Designing an antibody Fv against the chaperone NapD

The target is the bacterial chaperone NapD: MNISGVVVHTLPENAAALQEQIAALAGVEVHATQDDGRMVITIEDTPEIGPAETLMQVQNLPGVLSAAMIYNYCDE

The starting binder is an antibody Fv: VH: EVKLDETGGGLVQPGRPMKLSCVASGFTLSEYFMNWVRQSPEKGLEWVAQIFYVDGEDETYYSDSVKGRFTISRDDSKSSVYLQMNNLRVEDMGIYYCTGGEEDFDYWGQGTSVTVSS VL: DVVMTQTPLSLPVSLGDQASISCRSSQSFSKSLSKQPLRWYLQKPGQSPKVLIYKASKLESGVPDRFSGSGSGTDFTLKISRVEAEDLGVYFCSQHLLFSITFGGGTKLEIK

This is the structural model for those sequences.
């Protein structure tokens, strides 16, 4: 099982709504936020799709400025 | 061999600034997460600030206790990470460690002591 | 915020005893994973912390195999099968995810 740490940039005014939408995606948890609209999330594998596809869904949400995968954790 | 060496600590009065430096050797700063972590008897180990390079720019993060007062930065040409501390408070005193790494490794310097006293 | 709670605060032992230190996090890193990026550090007197264990149970290179880490979810344990004099110091656990970094309060291992 792989889990990836991802930093997401949003405009501060959009952050609360986007946090809710992002947390609703399968395999995604929101772990920390900043008042400037940045947040760290984790993305893990699901039976249906992998982390790369989930990351693309985050990147494509209206109001997401960027999302970059910068940490990997593998539960062996 | 990786080495992190902190300098710049000392005695400072409340409300005054101080700048810490961390020189890295055997370590490419832009490839890793760099942190400042402080230690005091009252509060133990506390994460202070982080810097890492992503998508062509530095990302910086701060704990709530220092946000707005402290600035982390780096200079690759000097293999150095800095912590500019403004408006220091008594609760900021402690040993400040420079750390660097990723999920699978973690290097710490020897620490530099910061004393905040009138 | 995640809170890391260590017990005991002080652990006096005789050389050769087994030692066991507990770390509990207020929430799990992931609902799906049994383990999290939990680290154990040893800080010897006058030194900076040095990592012993990554990922709850993986020993850092050069760490003796008398050290072991176990646990999952929110409850984690560090064990020393036979305490030696060089094991003296303060042990910290840490949960570590980017700028979401939290340390336990420490456990002082003291030789009687």
């Amino acid at each position: 099982m792989n889990i990836s740490g991802v930093v997401v940039h949003t405009l501060p005014e959009n952050a609360a709504a986007l946090q809710e939408q992002i947390a609703a995606l399968a395999g995604v948890e929101v772990h920390a936020t900043q008042d400037d609209g940045r947040m760290v999330i984790t993305i893990e594998d699901t039976p249906e799709i992998g982390p790369a596809e989930t990351l693309m869904q985050v990147q494509n949400l209206p109001g997401v400025l960027s999302a970059a995968m910068i940490y990997n954790y593998c539960d062996e | 061999e990786v080495k992190l060496d902190e300098t710049g600590g000392g005695l400072v009065q409340p409300g005054r600034p101080m700048k810490l430096s961390c020189v890295a050797s055997g370590f490419t700063l832009s490839e890793y997460f760099m942190n400042w972590v402080r230690q005091s008897p009252e509060k133990g180990l506390e994460w202070v600030a982080q810097i890492f390079y992503v998508d062509g720019e530095d990302e910086t993060y701060y704990s709530d206790s220092v946000k707005g007062r402290f600035t982390i930065s780096r200079d690759d040409s000097k293999s150095s990470v800095y912590l500019q501390m403004n408006n220091l408070r008594v609760e900021d005193m402690g040993i400040y460690y420079c750390t660097g790494g990723e999920e699978d490794f973690d290097y710490w310097g020897q620490g530099t002591s910061v004393t905040v006293s009138s | 915020d995640v809170v890391m709670t260590q017990t005991p605060l002080s652990l006096p032992v005789s050389l050769g005893d087994q030692a066991s230190i507990s770390c509990r996090s207020s929430q799990s890193f992931s609902k799906s994973l049994s383990k999290q990026p939990l680290r154990w550090y040893l800080q010897k007197p006058g030194q900076s912390p040095k990592v012993l264990i990554y990922k709850a149970s993986k020993l850092e290179s050069g760490v003796p195999d008398r050290f072991s880490g176990s646990g999952s979810g929110t409850d984690f344990t560090l064990k020393i099968s036979r305490v030696e004099a060089e094991d003296l110091g303060v042990y910290f656990c840490s949960q570590h995810l980017l700028f979401s970094i939290t340390f336990g309060g420490g456990t002082k291992l003291e030789i009687k």

The site lies mostly on NapD's strands, where Ile3, Val40, Ile70, Tyr71 and Tyr73 offer hydrophobic surface alongside polar His9, His31, Arg38 and Glu44. Numbering is sequential along each chain; binder residues carry VH or VL, and all others belong to NapD. Every structure and effect on binding here comes from computational prediction rather than measurement.

1. What happens with serine in place of VH Asp58, tyrosine in place of VL Phe29, arginine in place of VL Ser32 and leucine in place of VL Gln36? The first has no lasting contact; the others hydrogen-bond to His31, Glu44 and Tyr73, respectively. Predicted affinity rises, and this becomes the parent sequence, the base for further substitutions. The binder shifts: VL Tyr29 lies against Glu29 and His31, VL Arg32 forms salt bridges with Glu44 and Asp45, and VL Leu36 meets Tyr73. Charge pairing may help, though no substitution can be credited alone.

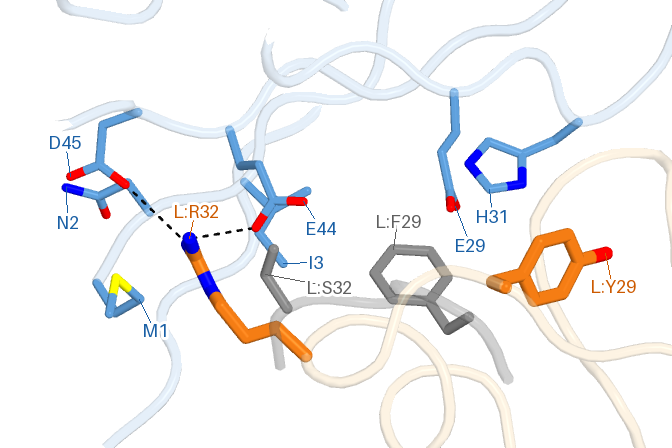
Arginine in place of VL Ser32 and tyrosine in place of VL Phe29 near Glu29, His31, Glu44 and Asp45, with old side chains gray, new ones orange and NapD blue. Each close-up shows one of several predicted models, with close polar atoms joined by dashes; a bond that most other predictions lack is treated as absent in the text.

2. How about aspartate in place of VH Glu59, phenylalanine in place of VL Tyr29, tryptophan in place of VL Lys58 and methionine in place of VL Leu98? VH Glu59 bonds to His9 and Arg38, VL Tyr29 touches Glu29 and His31, VL Lys58 is unengaged, and VL Leu98 covers Val40, Ile70 and Tyr71. Predicted affinity falls. Methionine keeps leucine's partners, but the His9 bond and Glu29 packing disappear. Aspartate may be too short to reach both His9 and Arg38.

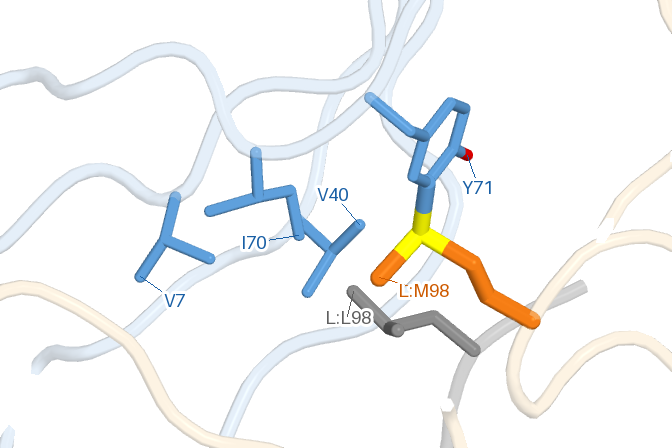
Methionine in place of VL Leu98, near Val40, Ile70 and Tyr71.

3. Does lysine in place of VH Glu102, which has no regular partner on NapD, matter? Predicted affinity holds level, so the parent sequence stays. Lysine finds no partner either, which probably explains why the charge reversal is tolerated.

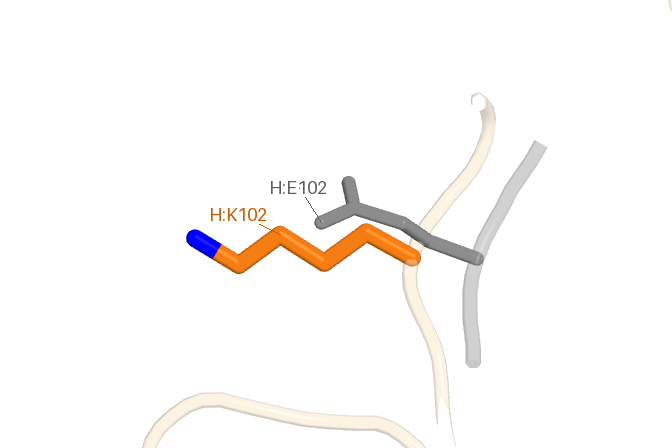
Lysine in place of VH Glu102, with no NapD residue close enough to draw.

4. What follows from lysine in place of VL Ser30, arginine in place of VL Leu33 and valine in place of VL Leu36? The serine bonds to Glu29 and Glu44, VL Leu33 touches Ile3, His31 and Thr42, and VL Leu36 meets Tyr73. The result is a predicted loss. The binder shifts, and lysine rests against Glu29, but arginine and valine hold no contact. Lost leucine packing is a plausible cause.

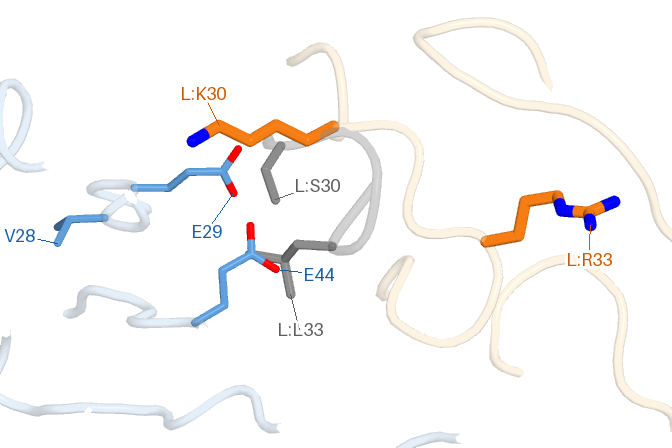
Arginine in place of VL Leu33 and lysine in place of VL Ser30 near Glu29 and Glu44, with the old binder overlaid on the new pose.

5. What does glutamine do in place of VH Asp55, which only grazes Ala68? Predicted binding is essentially unchanged, and the substitution is dropped. Glutamine settles against Ala68, apparently too small a contact to matter.

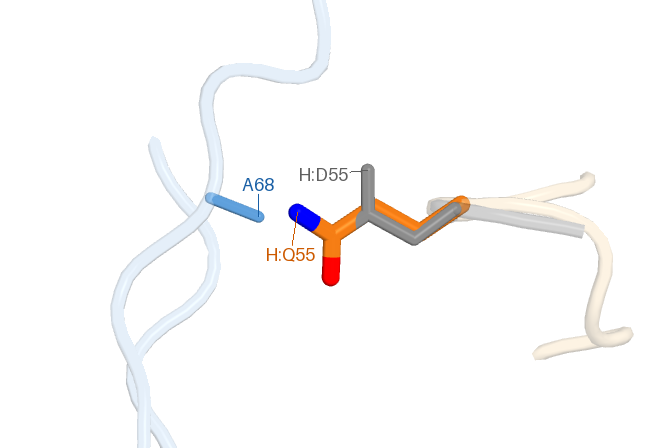
Glutamine in place of VH Asp55, beside Ala68.

6. And tyrosine in place of VL Ser100, which brushes His31 and Ala32? Predicted affinity stays about the same, so serine remains. The ring reaches Ala32 while VL Ser30 loses its Glu44 bond; touching alanine alone may bury little surface.

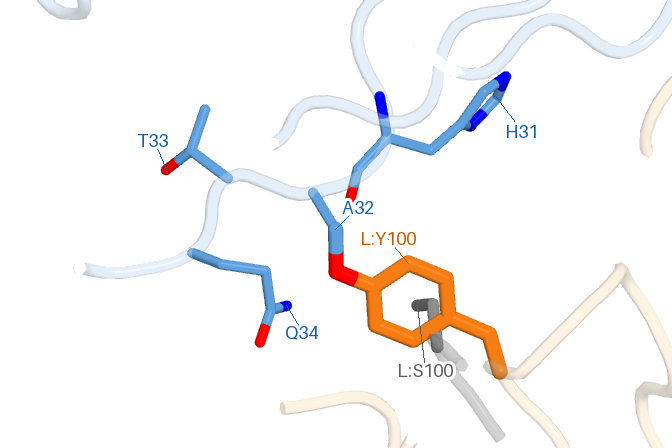
Tyrosine in place of VL Ser100, near His31 and Ala32.

7. How does leucine fare in place of VH Glu103, which lies against Tyr73? The prediction is neutral, and the parent sequence stands. Leucine touches both Tyr71 and Tyr73, but VL contacts lost at Glu29, Gln34 and Thr42 may offset that.

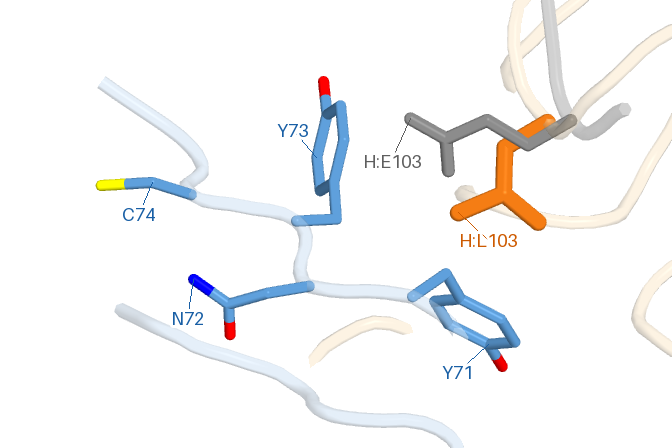
Leucine in place of VH Glu103, near Tyr71 and Tyr73.

8. What comes of arginine in place of VL Tyr29, which rests on Glu29 and His31? Predicted affinity scarcely moves, and tyrosine stays. Arginine only skims both residues, suggesting that close packing here is dispensable.

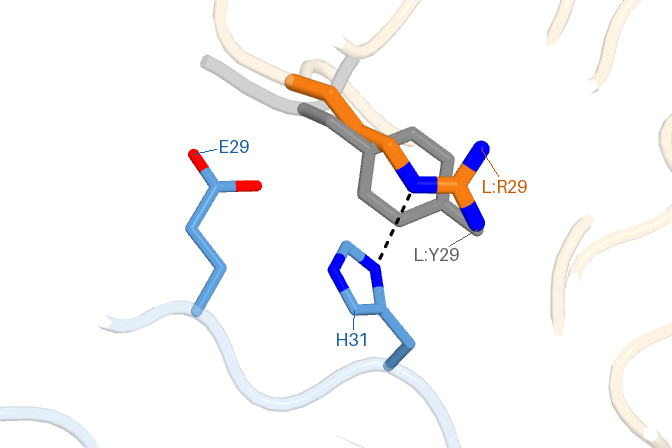
Arginine in place of VL Tyr29, near Glu29 and His31.

9. What about lysine in place of VL Phe99, whose ring covers Ala32, Gln34 and Val40? This is predicted to impair binding. Lysine keeps only Ala32, and a flexible, charged chain is probably a poor substitute for a ring beside hydrophobic Val40.

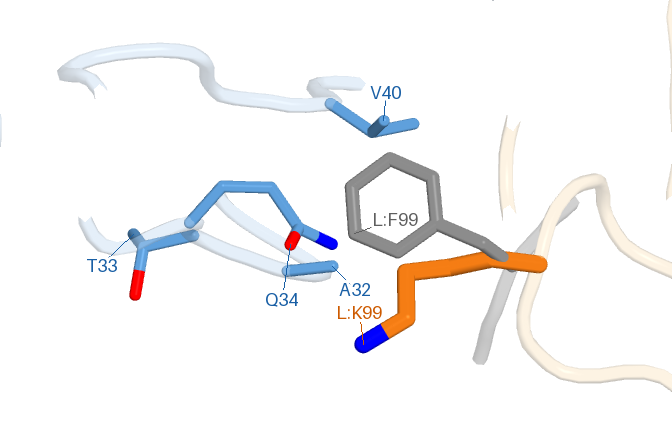
Lysine in place of VL Phe99, near Ala32, Gln34 and Val40.

10. Does tyrosine in place of VL Leu97, which touches His31, make a difference? Predicted affinity falls. Tyrosine still meets His31, but contacts with Gln34 and Glu29 are lost elsewhere, perhaps because the larger ring disturbs how the Fv sits.

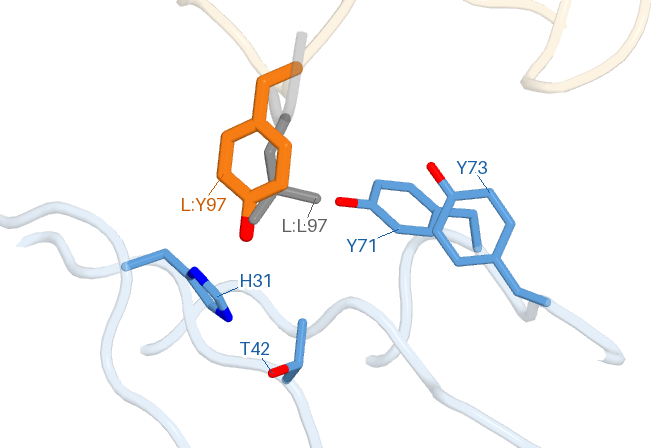
Tyrosine in place of VL Leu97, near His31, Thr42 and Tyr73.

11. What results from threonine in place of VH Glu59, asparagine in place of VL Leu97 and leucine in place of VL Phe99? The first holds His9 and Arg38, the second His31, and the third Ala32, Gln34 and Val40. The predicted loss is large. The binder cannot be placed reliably, so its new contacts are unknown. Removing a salt bridge while reducing hydrophobic bulk may leave too little to anchor it.

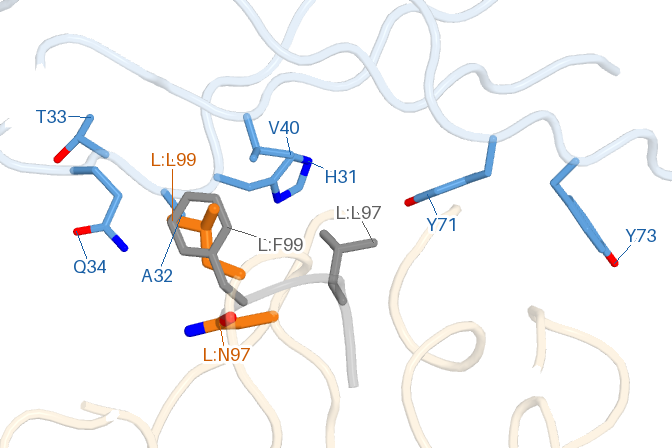
Leucine in place of VL Phe99 and asparagine in place of VL Leu97, near His31, Gln34 and Val40.

12. What happens with arginine in place of VH Tyr53, lysine in place of VH Glu102 and leucine in place of VL Pro37? None of the old residues consistently touches NapD. The round brings a predicted gain, and all three enter the parent sequence. Leucine grazes Tyr73, the other two stay unengaged, and VH Glu103 picks up Tyr71 and Asn72. The benefit may be indirect, through loop shape or overall charge, although the lysine alone is neutral in round 3.

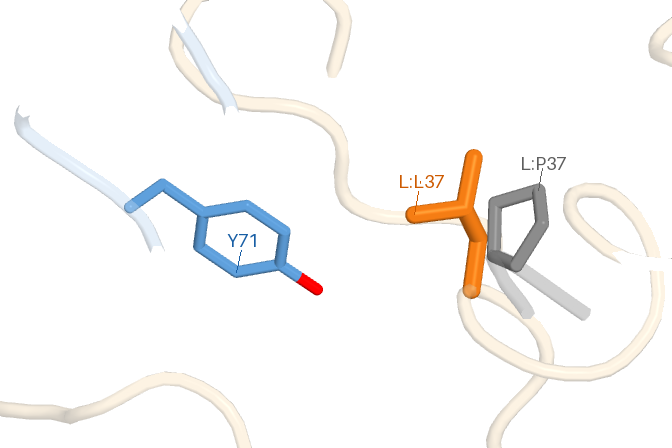
Leucine in place of VL Pro37, near Tyr71.

13. How does aspartate behave in place of VH Gly56, which lacks a steady contact? It is predicted to improve binding and is carried forward. Aspartate takes over from VH Val54 against Ile70, and VH Arg53 now hydrogen-bonds to Ile70's backbone. Replacing flexible glycine may steady the loop in a shape that allows this bond.

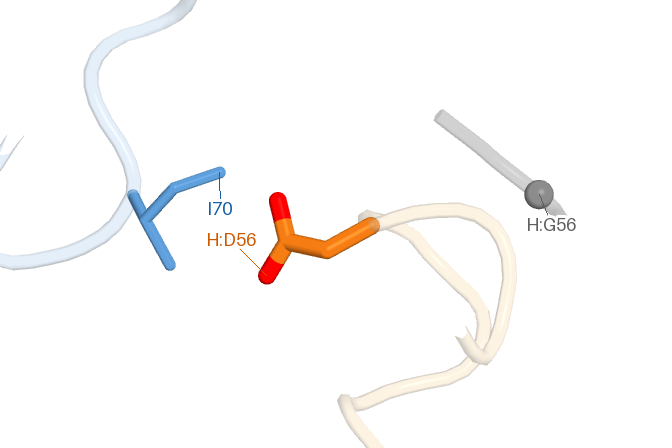
Aspartate in place of VH Gly56 beside Ile70, with the old binder overlaid on the new pose.

14. What of phenylalanine in place of VL Leu33, now resting on Ile3 and Thr42? Predicted affinity falls. The ring keeps both and adds His31 and Tyr73, while VL Ser30 loses its Glu44 bond and VL Arg32 leaves Ile3. Extra bulk may crowd the loop, so more contacts need not mean a better fit.

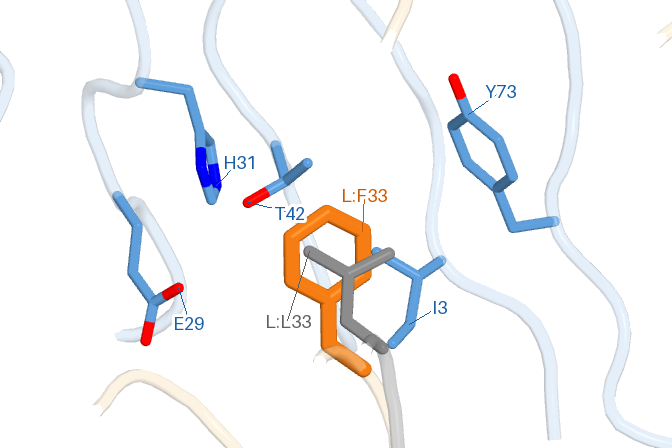
Phenylalanine in place of VL Leu33, near Ile3, His31, Thr42 and Tyr73.

15. What follows from phenylalanine in place of VH Glu59, asparagine in place of VL Lys58 and isoleucine in place of VL Phe99? VH Glu59 holds His9 and Arg38, VL Lys58 brushes Asp75, and VL Phe99 spans Ala32 to Gln34, Met39 and Val40. Predicted affinity falls sharply. The new ring touches only Val7, asparagine has no partner, and isoleucine keeps just Ala32 and Val40. Lost bonds to His9, Arg38 and, nearby, Ile70 probably compound the reduced packing.

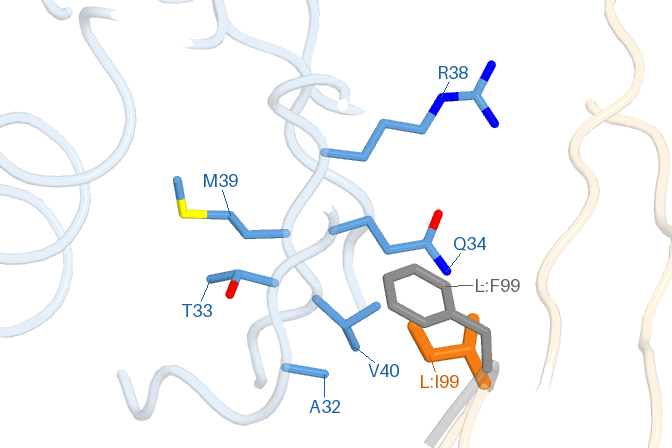
Isoleucine in place of VL Phe99, near Ala32, Gln34, Met39 and Val40.

16. How about lysine in place of VL Leu36, now touching Ile3, Tyr73 and Asp75? A predicted loss follows. Lysine retains only Tyr73 and forms no salt bridge with Asp75, suggesting that hydrophobic packing matters here despite the nearby acid.

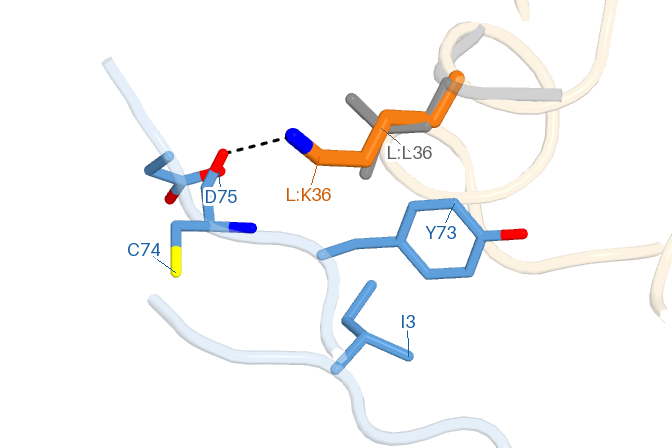
Lysine in place of VL Leu36, near Ile3, Tyr73 and Asp75.

17. What comes of tyrosine in place of VH Glu59, leucine in place of VL Gln27 and alanine in place of VL Phe99? The glutamate bonds to His9 and Arg38, the glutamine skims His31, and the phenylalanine covers the patch around Gln34 and Val40. Together they are predicted to impair binding severely. Tyrosine lies against Val7 and Arg38 without glutamate's bonds, leucine is unengaged, and alanine hardly reaches Val40. As in round 15, two anchors are probably weakened at once.

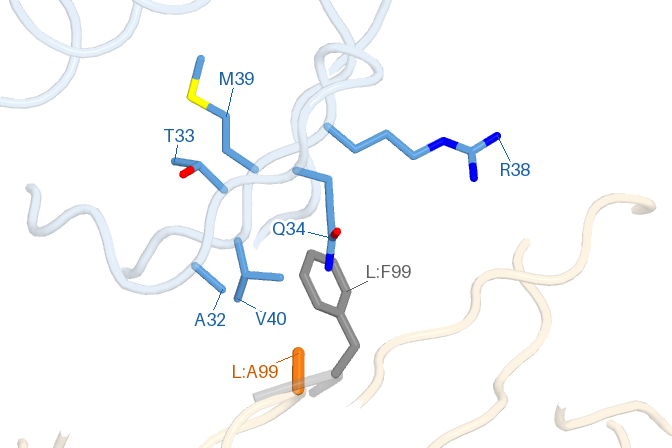
Alanine in place of VL Phe99, near Ala32, Gln34, Met39 and Val40.

18. What does leucine do in place of VL Ser100, which now only grazes Ala32? Predicted affinity rises, and the substitution is kept. Leucine fits against His31, Ala32 and Val40, although VL Phe99 gives up Ala32 and Thr33. Unlike the tyrosine of round 6, it reaches Val40, likely burying more hydrophobic surface.

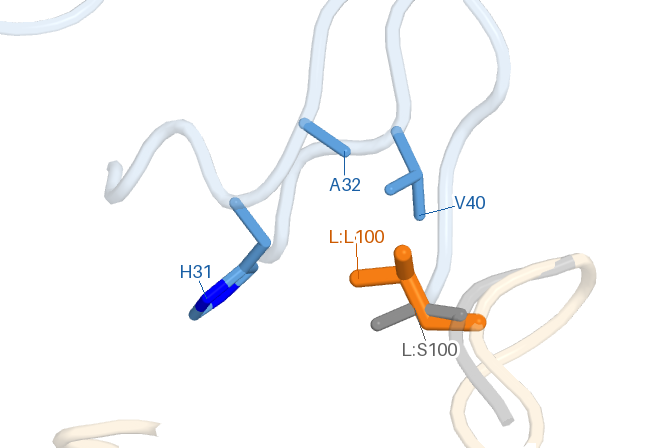
Leucine in place of VL Ser100, near His31, Ala32 and Val40.

The best design combines rounds 1, 12, 13 and 18, with a large predicted gain over the start and a confidently modelled interface: VH: EVKLDETGGGLVQPGRPMKLSCVASGFTLSEYFMNWVRQSPEKGLEWVAQIFRVDDESETYYSDSVKGRFTISRDDSKSSVYLQMNNLRVEDMGIYYCTGGKEDFDYWGQGTSVTVSS VL: DVVMTQTPLSLPVSLGDQASISCRSSQSYSKRLSKLLLRWYLQKPGQSPKVLIYKASKLESGVPDRFSGSGSGTDFTLKISRVEAEDLGVYFCSQHLLFLITFGGGTKLEIK

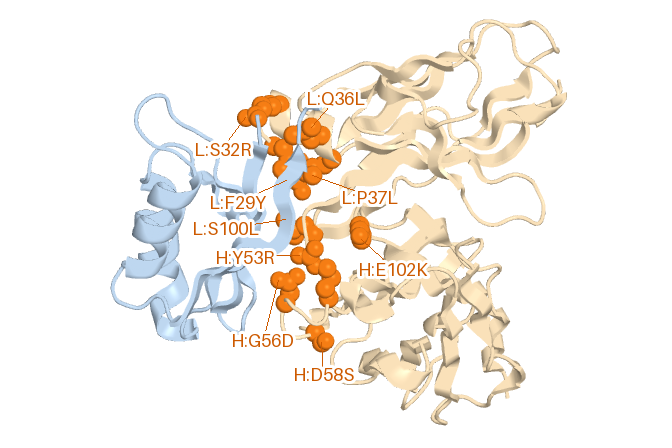
The final complex, with NapD pale blue, the binder pale orange and side chains that differ from the start as orange spheres.

The predictions favor a hydrophobic core from VL: leucines at 97, 98 and 100 and phenylalanine at 99 around Val40, with leucines at 33 and 36 against Ile3. At the edge, VL Arg32 pairs with Glu44 and Asp75, though its own contribution is untested. In VH, they favor aspartate at 56, which joins VH Phe33 and VH Phe52 on Ile70 while VH Arg53 bonds to that residue's backbone. Glutamate appears best suited to VH 59, where it reaches both His9 and Arg38, but every replacement there comes with other substitutions.

The same predictions argue against positive charge at VL 36 or 99, and probably at VL 33, against aromatic bulk at VL 33 or 97, and above all against replacing VH Glu59 and VL Phe99 together.